# Side-chain swaps in a nanobody against a bacterial methyltransferase

The target was a bacterial class I SAM-dependent methyltransferase.

Target sequence: MQLNRLEFLAMNNPLRRMHLRFIELRAFQKLLNRHNITLQGKILLDAACGSGYSLRLLQKTFKPKNLIGFDFMPAQARLARRFKGQASYFLGDATQLPLVDELFDGLFAFGMLHHVENWQGAVQEFYRVLSPGGYLLVEEPSRSVVNFFGTYFGFEFPVQGQFEWHEFENVLEKSGFKKIACKNLYCSCLRFYLFQKPLAK

Starting nanobody, numbered sequentially rather than by an antibody scheme: QVQLQESGGGLVQAGGSLRLSCAASGSISNIAQRGWYRQAPGKLRELVAAIYRKGSTYYADSVKGRFTISRDNAKNTVYLQMNSLKAEDTAVYYCNAFVREGGRVDLYWGQGTQVTVSS

Predicted structure:
Amino acid sequence: MQLNRLEFLAMNNPLRRMHLRFIELRAFQKLLNRHNITLQGKILLDAACGSGYSLRLLQKTFKPKNLIGFDFMPAQARLARRFKGQASYFLGDATQLPLVDELFDGLFAFGMLHHVENWQGAVQEFYRVLSPGGYLLVEEPSRSVVNFFGTYFGFEFPVQGQFEWHEFENVLEKSGFKKIACKNLYCSCLRFYLFQKPLAK
Amino acid sequence: QVQLQESGGGLVQAGGSLRLSCAASGSISNIAQRGWYRQAPGKLRELVAAIYRKGSTYYADSVKGRFTISRDNAKNTVYLQMNSLKAEDTAVYYCNAFVREGGRVDLYWGQGTQVTVSS
Repeated sequence: MQLNRLEFLAMNNPLRRMHLRFIELRAFQKLLNRHNITLQGKILLDAACGSGYSLRLLQKTFKPKNLIGFDFMPAQARLARRFKGQASYFLGDATQLPLVDELFDGLFAFGMLHHVENWQGAVQEFYRVLSPGGYLLVEEPSRSVVNFFGTYFGFEFPVQGQFEWHEFENVLEKSGFKKIACKNLYCSCLRFYLFQKPLAK
Repeated sequence: QVQLQESGGGLVQAGGSLRLSCAASGSISNIAQRGWYRQAPGKLRELVAAIYRKGSTYYADSVKGRFTISRDNAKNTVYLQMNSLKAEDTAVYYCNAFVREGGRVDLYWGQGTQVTVSS
């Protein structure tokens, strides 16, 4: 209970929201811009959208044709129901998304895969729901950062979520993604990736 | 192009029932998924229920056991049977369709139908 409350507060506080807005989203925008990729007016998915703040950011930044978000935590989904915005959302399992194949032009995963026990299955679902040529924008902390919060703040992370970045990259590439770019922040404590699902044959 | 028309909304007492309908017309042969979303004024749009081409279904936790999605392929219509309605179910209900066109899927929405549950 208290560990879940601390994790909940860490995900739903003004400093976290400022970091999302000014650091995390900006990093993804820079990766997209450097590769001349536009997601304006596209169909976007926000994986683990939390209480809905990242949906608001994505809506404002990209003005997507459609924006869908989900979270797997019931407490976050209850907050999202009350959140002001124009996006759609659902409570769902990242390994079994209630969405058709090949829907999204862009998929954003803001530091969520290290919370998912079967994160490889989530990656397979991300691949399935992305359209051919669609982009995956995923951010993950280093293994040492995950261990730090587990050790000193009592955060509960699945053992499988303590992956090295090379292991992470291998799984994504084995799932069919092509790594386009990555960027480190905070002396390699946080890494941002741009992956692409291959174009249709 | 796919056009979607919702009907069946209205005012109902708590504990009551309504059935929503969503008729599809136009280029309907490639619809991959139909669904119902609901939206309170100014809030995010919540996925309530979905039905896939193969017949499997999804339900939001807030409606499991109370709502049932079904379809009539001959009429190109999906239904949402809403039982044991609560005040928190008050919203505009939209149907949608995911339509496969060539190598990609597009998303179509209806105009919405108002459901109001009075206590």

All structures and outcomes described here were computed rather than measured, and they remain plausible but untested predictions.

1. The first candidate made two swaps in the binder, Gln33→Gly in CDR1 and Tyr58→Phe in CDR2. Predicted affinity rose sharply. Gln33 had hydrogen-bonded to the backbone of the target's Pro98 and Val100 and rested against Val100, which glycine only grazed. Phe58 kept the ring contact with the target's Pro98 but, lacking a hydroxyl, gave up the hydrogen bond to the Leu91 backbone. The binder's Tyr52 now also lay against the target's Val100. In the framework, Arg38 no longer sat near the like-charged target Arg81, while Gly42 and Lys43 lost hydrogen bonds to the target backbone. Removing the glutamine may have let the binder settle more comfortably, although neither swap could be credited alone. This candidate became the parent sequence.

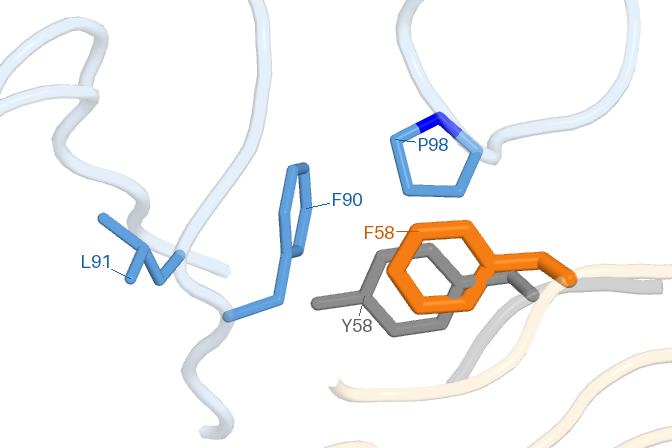
Tyr58→Phe near the target's Phe90, Leu91 and Pro98, with the old side chain in gray, the new one in orange and target residues in blue. Here and below, any dashes link polar atoms that lie close in one sampled model; the description keeps to bonds found in a majority of the models.

2. Gly33→Val, Tyr52→Trp and Leu107→Glu were tried together, and the modelled interface deteriorated severely. In the parent, Tyr52 in CDR2 had hydrogen-bonded to the backbone of the target's Pro98 and leaned on Pro98 and Val100, while Leu107 in CDR3 had touched the target's Asn66. The candidate could not be placed reliably on the target, so its contacts were unknown. Added bulk at positions 33 and 52 may have crowded the target loop, or the charged glutamate may have been a poor substitute for leucine. The parent was retained.

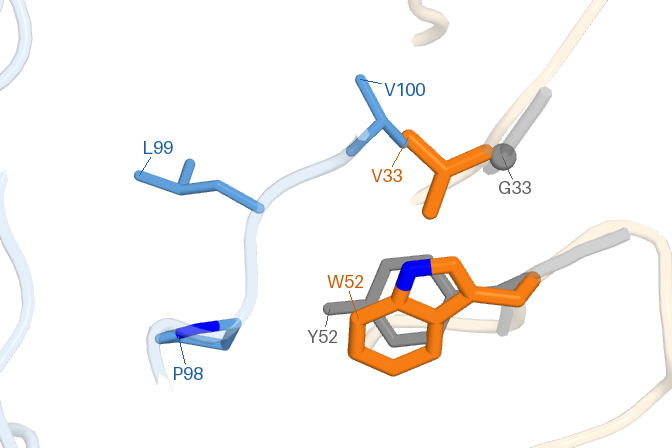
Tyr52→Trp and Gly33→Val beside the target's Pro98, Leu99 and Val100, with the candidate laid onto the parent's pose.

3. The next candidate combined Tyr52→Phe, Phe58→Leu and Val105→Arg. It came out far behind in the prediction, with no dependable binding arrangement. Phenylalanine at 52 could not supply tyrosine's hydrogen bond to the target's Pro98, and leucine at 58 removed a flat ring from the same proline. Arginine put a long, charged chain where the CDR3 valine had nestled against the target's Glu102 and Leu103. Any of these could have been responsible, and none was kept.

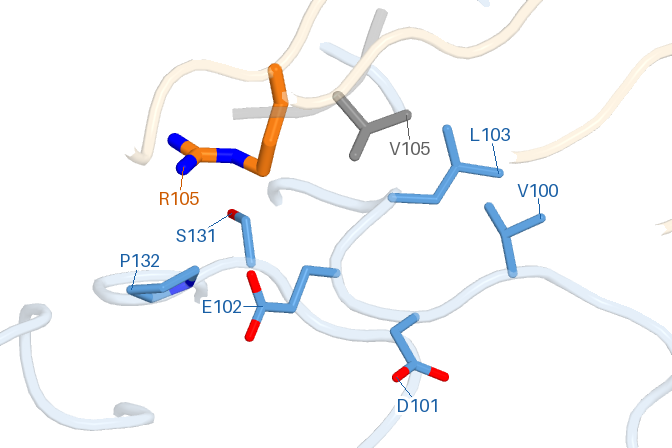
Val105→Arg with the target's Val100, Asp101, Glu102, Leu103, Ser131 and Pro132.

4. With Arg100→His, Arg104→Asn and Asp106→Trp, all in CDR3, predicted affinity fell steeply. The original residues had formed salt bridges with the target's Glu102, Asp105 and Lys65, respectively. Their replacements were neutral or mostly so, and the model found no trustworthy placement for the candidate. The result suggested that these charge pairs mattered as a group, though the bulk of tryptophan could also have contributed. The parent stood.

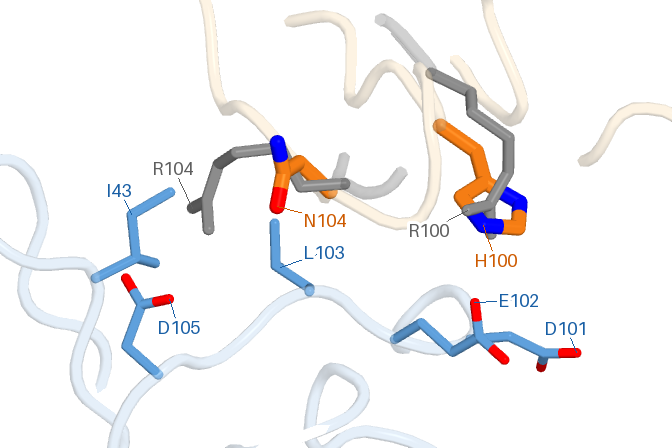
Arg104→Asn and Arg100→His near the target's Asp101, Glu102 and Asp105, superimposed on the parent's pose.

5. A candidate carrying Arg104→Ile and Leu107→Ile was inferior by the score. Arg104 had paired with the target's Asp105, whereas isoleucine there found no lasting partner. Ile107 kept the contact with the target's Asn66 and added Leu103. Nearby, the binder's Arg100 gained a hydrogen bond to the backbone of the target's Asp101, Asp106 pressed against the target's Lys65, and Val105 lost touch with the target's Glu102. The missing salt bridge was the likeliest cost, since a hydrocarbon side chain offers nothing to a carboxylate. The candidate was set aside.

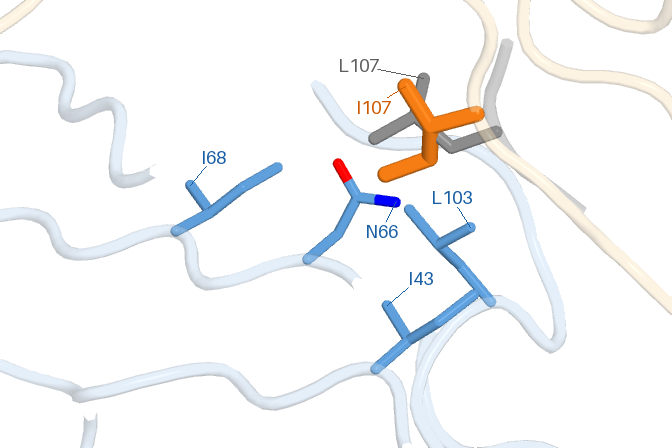
Leu107→Ile among the target's Ile43, Asn66, Ile68 and Leu103.

6. Pairing Phe98→Leu with Leu107→Thr produced a large decrease in predicted affinity. Phe98, in CDR3, had covered the target's Val100 and Leu103, a nonpolar patch well suited to an aromatic ring, and Leu107 had rested on the target's Asn66. Both swaps reduced the hydrophobic surface on offer, which may be why the binder's position became uncertain. Their separate effects could not be distinguished, and the parent was unchanged.

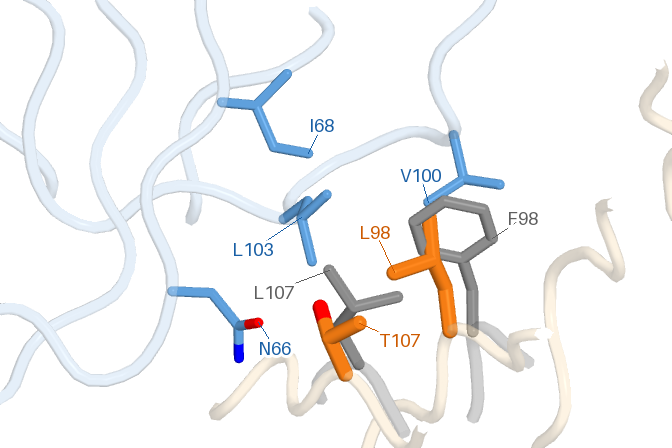
Phe98→Leu and Leu107→Thr, overlaid on the parent's pose, with the target's Asn66, Ile68, Val100 and Leu103.

7. The single swap Gly103→Ser left predicted affinity essentially level. This CDR3 glycine had only brushed the target's Pro132, and serine made no persistent contact. The position appeared to lie at the margin of the interface, where a small polar side chain was tolerated but had little to do. Glycine stayed in the parent.

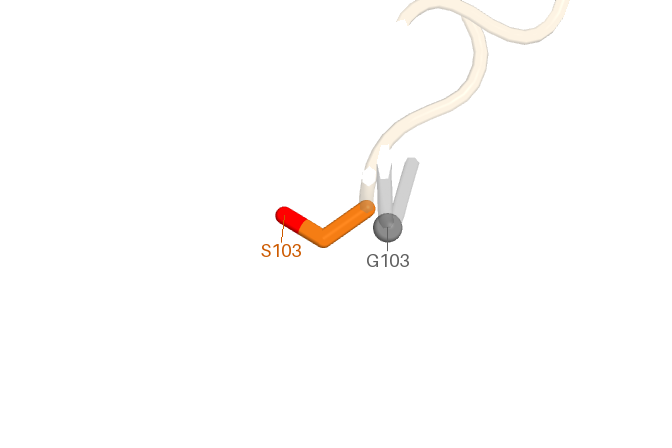
Gly103→Ser, with no target residue close enough to be drawn.

8. When Phe58→Ser was combined with Phe98→Leu, the modelled interface deteriorated greatly. The parent's rings had rested on the same target loop, Phe58 on Pro98 and Phe98 on Val100 and Leu103. Serine is too small and polar to replace such a ring, and leucine offers no broad, flat face. No convincing complex emerged, consistent with a weakened hold on that loop, and the candidate was discarded.

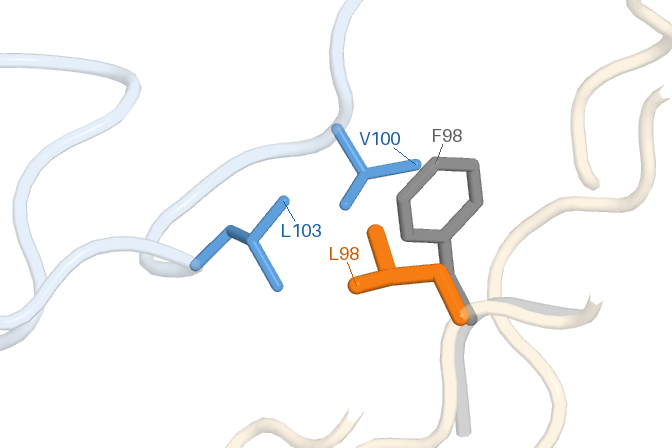
Phe98→Leu next to the target's Val100 and Leu103, shown in the parent's pose.

9. Leu107→Val was tested alone, and predicted affinity increased. Valine touched the target's Asn66 just as leucine had, and the only other change was that the binder's Val105 no longer rested on the target's Glu102. The contacts therefore did not explain the gain. A shorter side chain, branched close to the backbone, may have fitted better or steadied this end of CDR3. The candidate became the parent sequence.

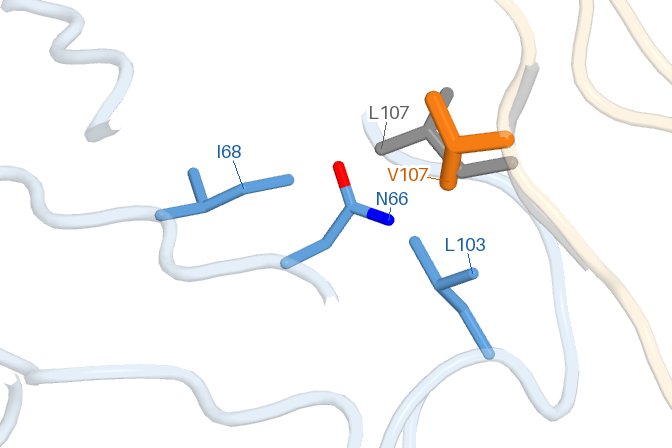
Leu107→Val beside the target's Asn66, Ile68 and Leu103.

10. The candidate with Phe98→Leu and Val105→Thr came out well behind in the prediction, by a wide margin. This time the new contacts could be read. Leu98 still reached the target's Val100 but no longer Leu103, while Thr105 touched Leu103 as valine had. The binder's Gly42 also lost a backbone hydrogen bond to the target's Arg82. Incomplete coverage of the nonpolar patch was a likely cause, although threonine's hydroxyl beside a leucine may have added to the cost. Neither swap was adopted.

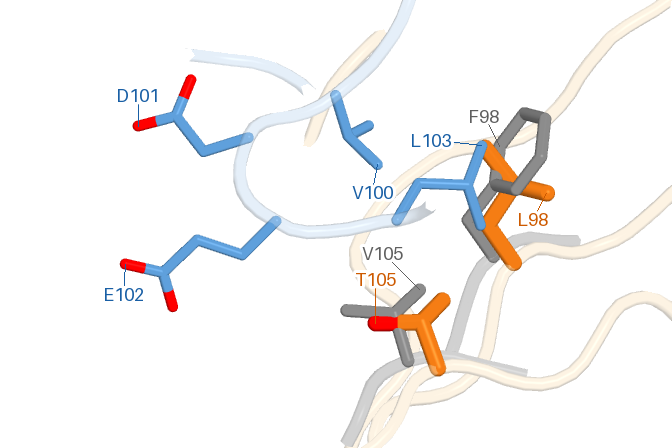
Val105→Thr and Phe98→Leu along the target's Val100, Asp101, Glu102 and Leu103.

11. Ala32→Tyr in CDR1, together with Phe98→Leu, caused a steep fall in predicted affinity. Ala32 and Phe98 had both lain against the target's Val100, and the altered binder had no well-defined placement. Tyrosine may have been too large for the space that alanine occupied. Every candidate containing Leu98 had now fared much worse, which cast suspicion on that swap even though it had always had a companion. The parent was kept.

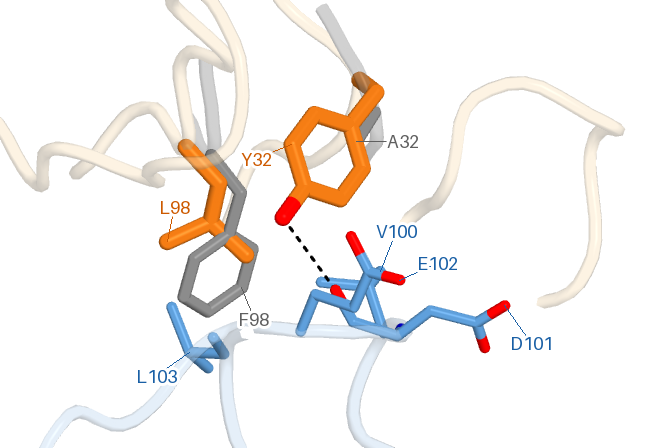
Phe98→Leu and Ala32→Tyr near the target's Val100, Asp101, Glu102 and Leu103.

12. The swaps Tyr52→Lys, Phe98→Tyr and Val107→Ile were made together, and the modelled interface improved. Lys52 gave up tyrosine's contacts with the target's Pro98 and Val100 and hydrogen-bonded to the Leu99 backbone instead, at the price of approaching the like-charged target Arg128. Tyr98 preserved the aromatic cover over the target's Val100 and Leu103. Ile107 retained the target's Asn66 and extended to Leu103, as it had in candidate 5, which supported blaming that earlier loss on position 104. Fuller packing around Leu103 or the new hydrogen bond could have helped, but no swap was isolated. All three passed into the parent sequence.

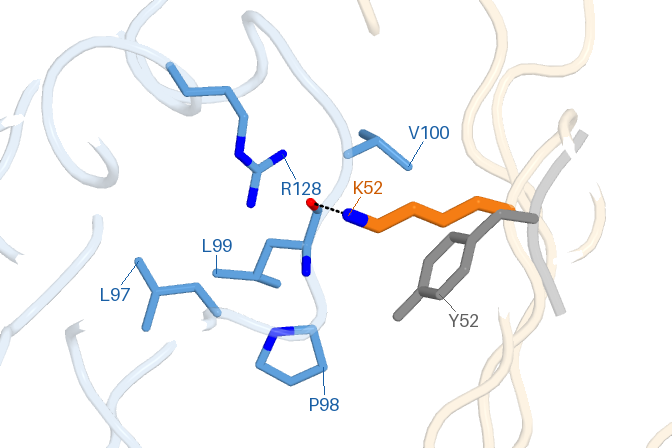
Tyr52→Lys with the target's Leu97, Pro98, Leu99, Val100 and Arg128.

13. After Asp106→Asn, the candidate was about even with its parent by the score. The salt bridge to the target's Lys65 became a hydrogen bond to the same residue. A neutral polar partner of similar size seemed sufficient for this lysine, so the loss of this charge alone was unlikely to account for candidate 4. Aspartate was retained.

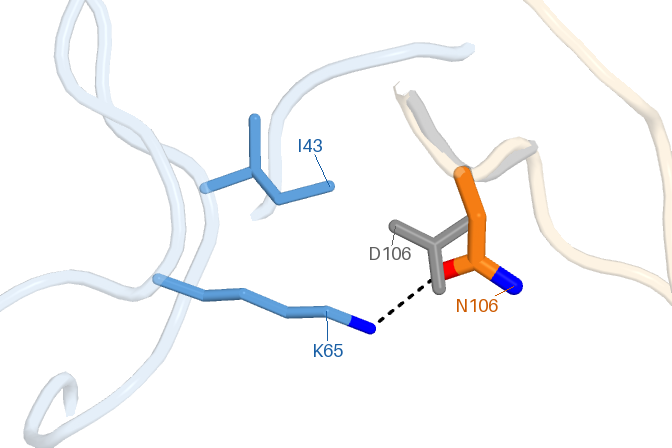
Asp106→Asn near the target's Ile43 and Lys65.

14. Lys54→Asp reversed a charge in CDR2, and predicted affinity hardly moved. Neither side chain made a sustained contact with the target. Both probably faced solvent, where either charge is easily accommodated, and the parent kept its lysine.

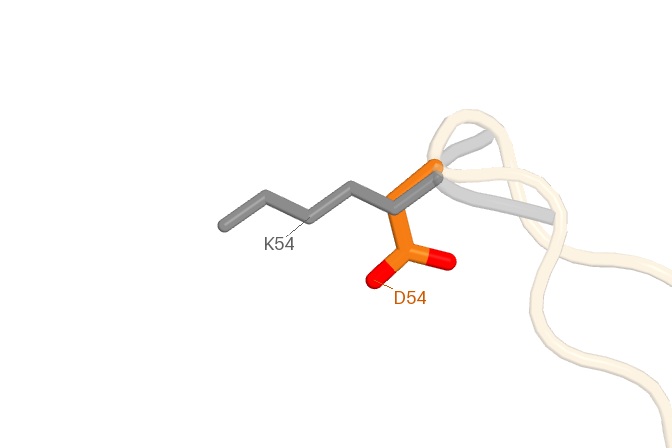
Lys54→Asp, with no target residue near enough to appear.

15. A candidate bearing Ala32→Met, Phe58→Gln and Ile107→Tyr was greatly inferior by the score. The parent's Ala32 had touched the target's Val100, Phe58 its Pro98, and Ile107 its Asn66 and Leu103. The swaps enlarged the residues at 32 and 107 and exchanged the ring at 58 for a polar amide. Crowding or lost packing may have been at fault, but the complex was too uncertain to tell. The parent remained in place.

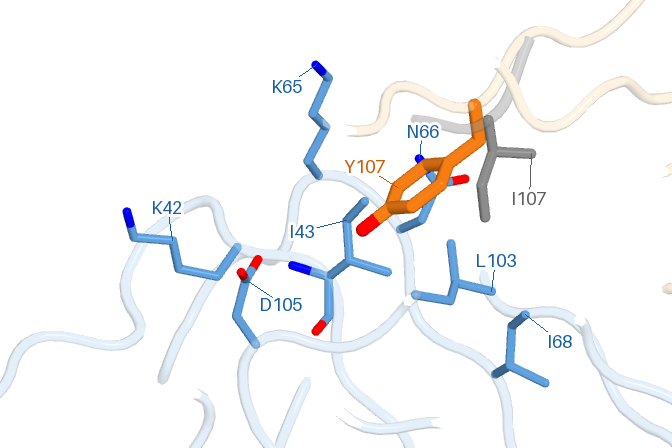
Ile107→Tyr among the target's Lys65, Asn66, Ile68 and Leu103, with the candidate laid onto the parent's pose.

The best design overall was candidate 12, which differed from the start by Gln33→Gly, Tyr52→Lys, Tyr58→Phe, Phe98→Tyr and Leu107→Ile. Its interface was modelled with confidence, and its predicted affinity was far above that of the starting nanobody.

Final sequence: QVQLQESGGGLVQAGGSLRLSCAASGSISNIAGRGWYRQAPGKLRELVAAIKRKGSTFYADSVKGRFTISRDNAKNTVYLQMNSLKAEDTAVYYCNAYVREGGRVDIYWGQGTQVTVSS

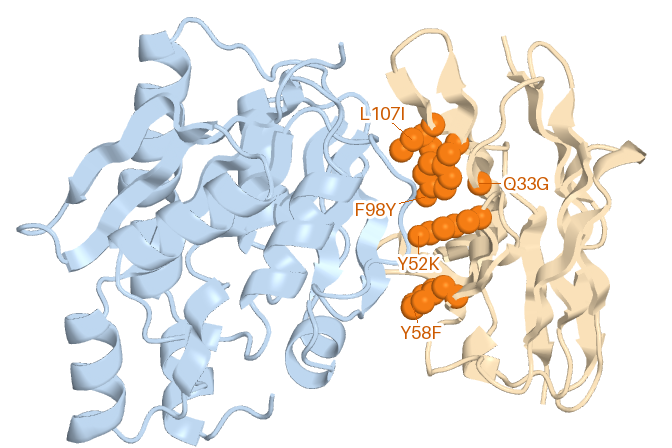
The whole final complex, with the target in pale blue, the binder in pale orange and the side chains that differ from the start as orange spheres.

Against this target, the predictions favored a binder that covered the nonpolar residues of the loop from Pro98 to Leu103. That meant aromatic rings at binder positions 58 and 98, small residues at 32 and 33, valine at 105, and a branched aliphatic residue, valine or isoleucine, at 107. Tyrosine or lysine at 52 supplied a hydrogen bond to the loop's backbone. Around this core, the favored designs kept Arg100 and Arg104 opposite the target's Glu102 and Asp105, and aspartate or asparagine at 106 opposite its Lys65. The framework, which was never varied, contributed Tyr37, Leu44, Arg45 and Leu47 along the target strand containing Ser88, Tyr89 and Phe90, and Trp109 against its Asn66. Binder positions 54 and 103 were indifferent to the swaps tried.

The predictions disfavored candidates that removed the ring at 58 or 98, added bulk at 32 or 33, dropped Arg104, or put a polar, charged or aromatic residue at 107. Each of these warnings came from combined swaps, so the individual costs remained inferences.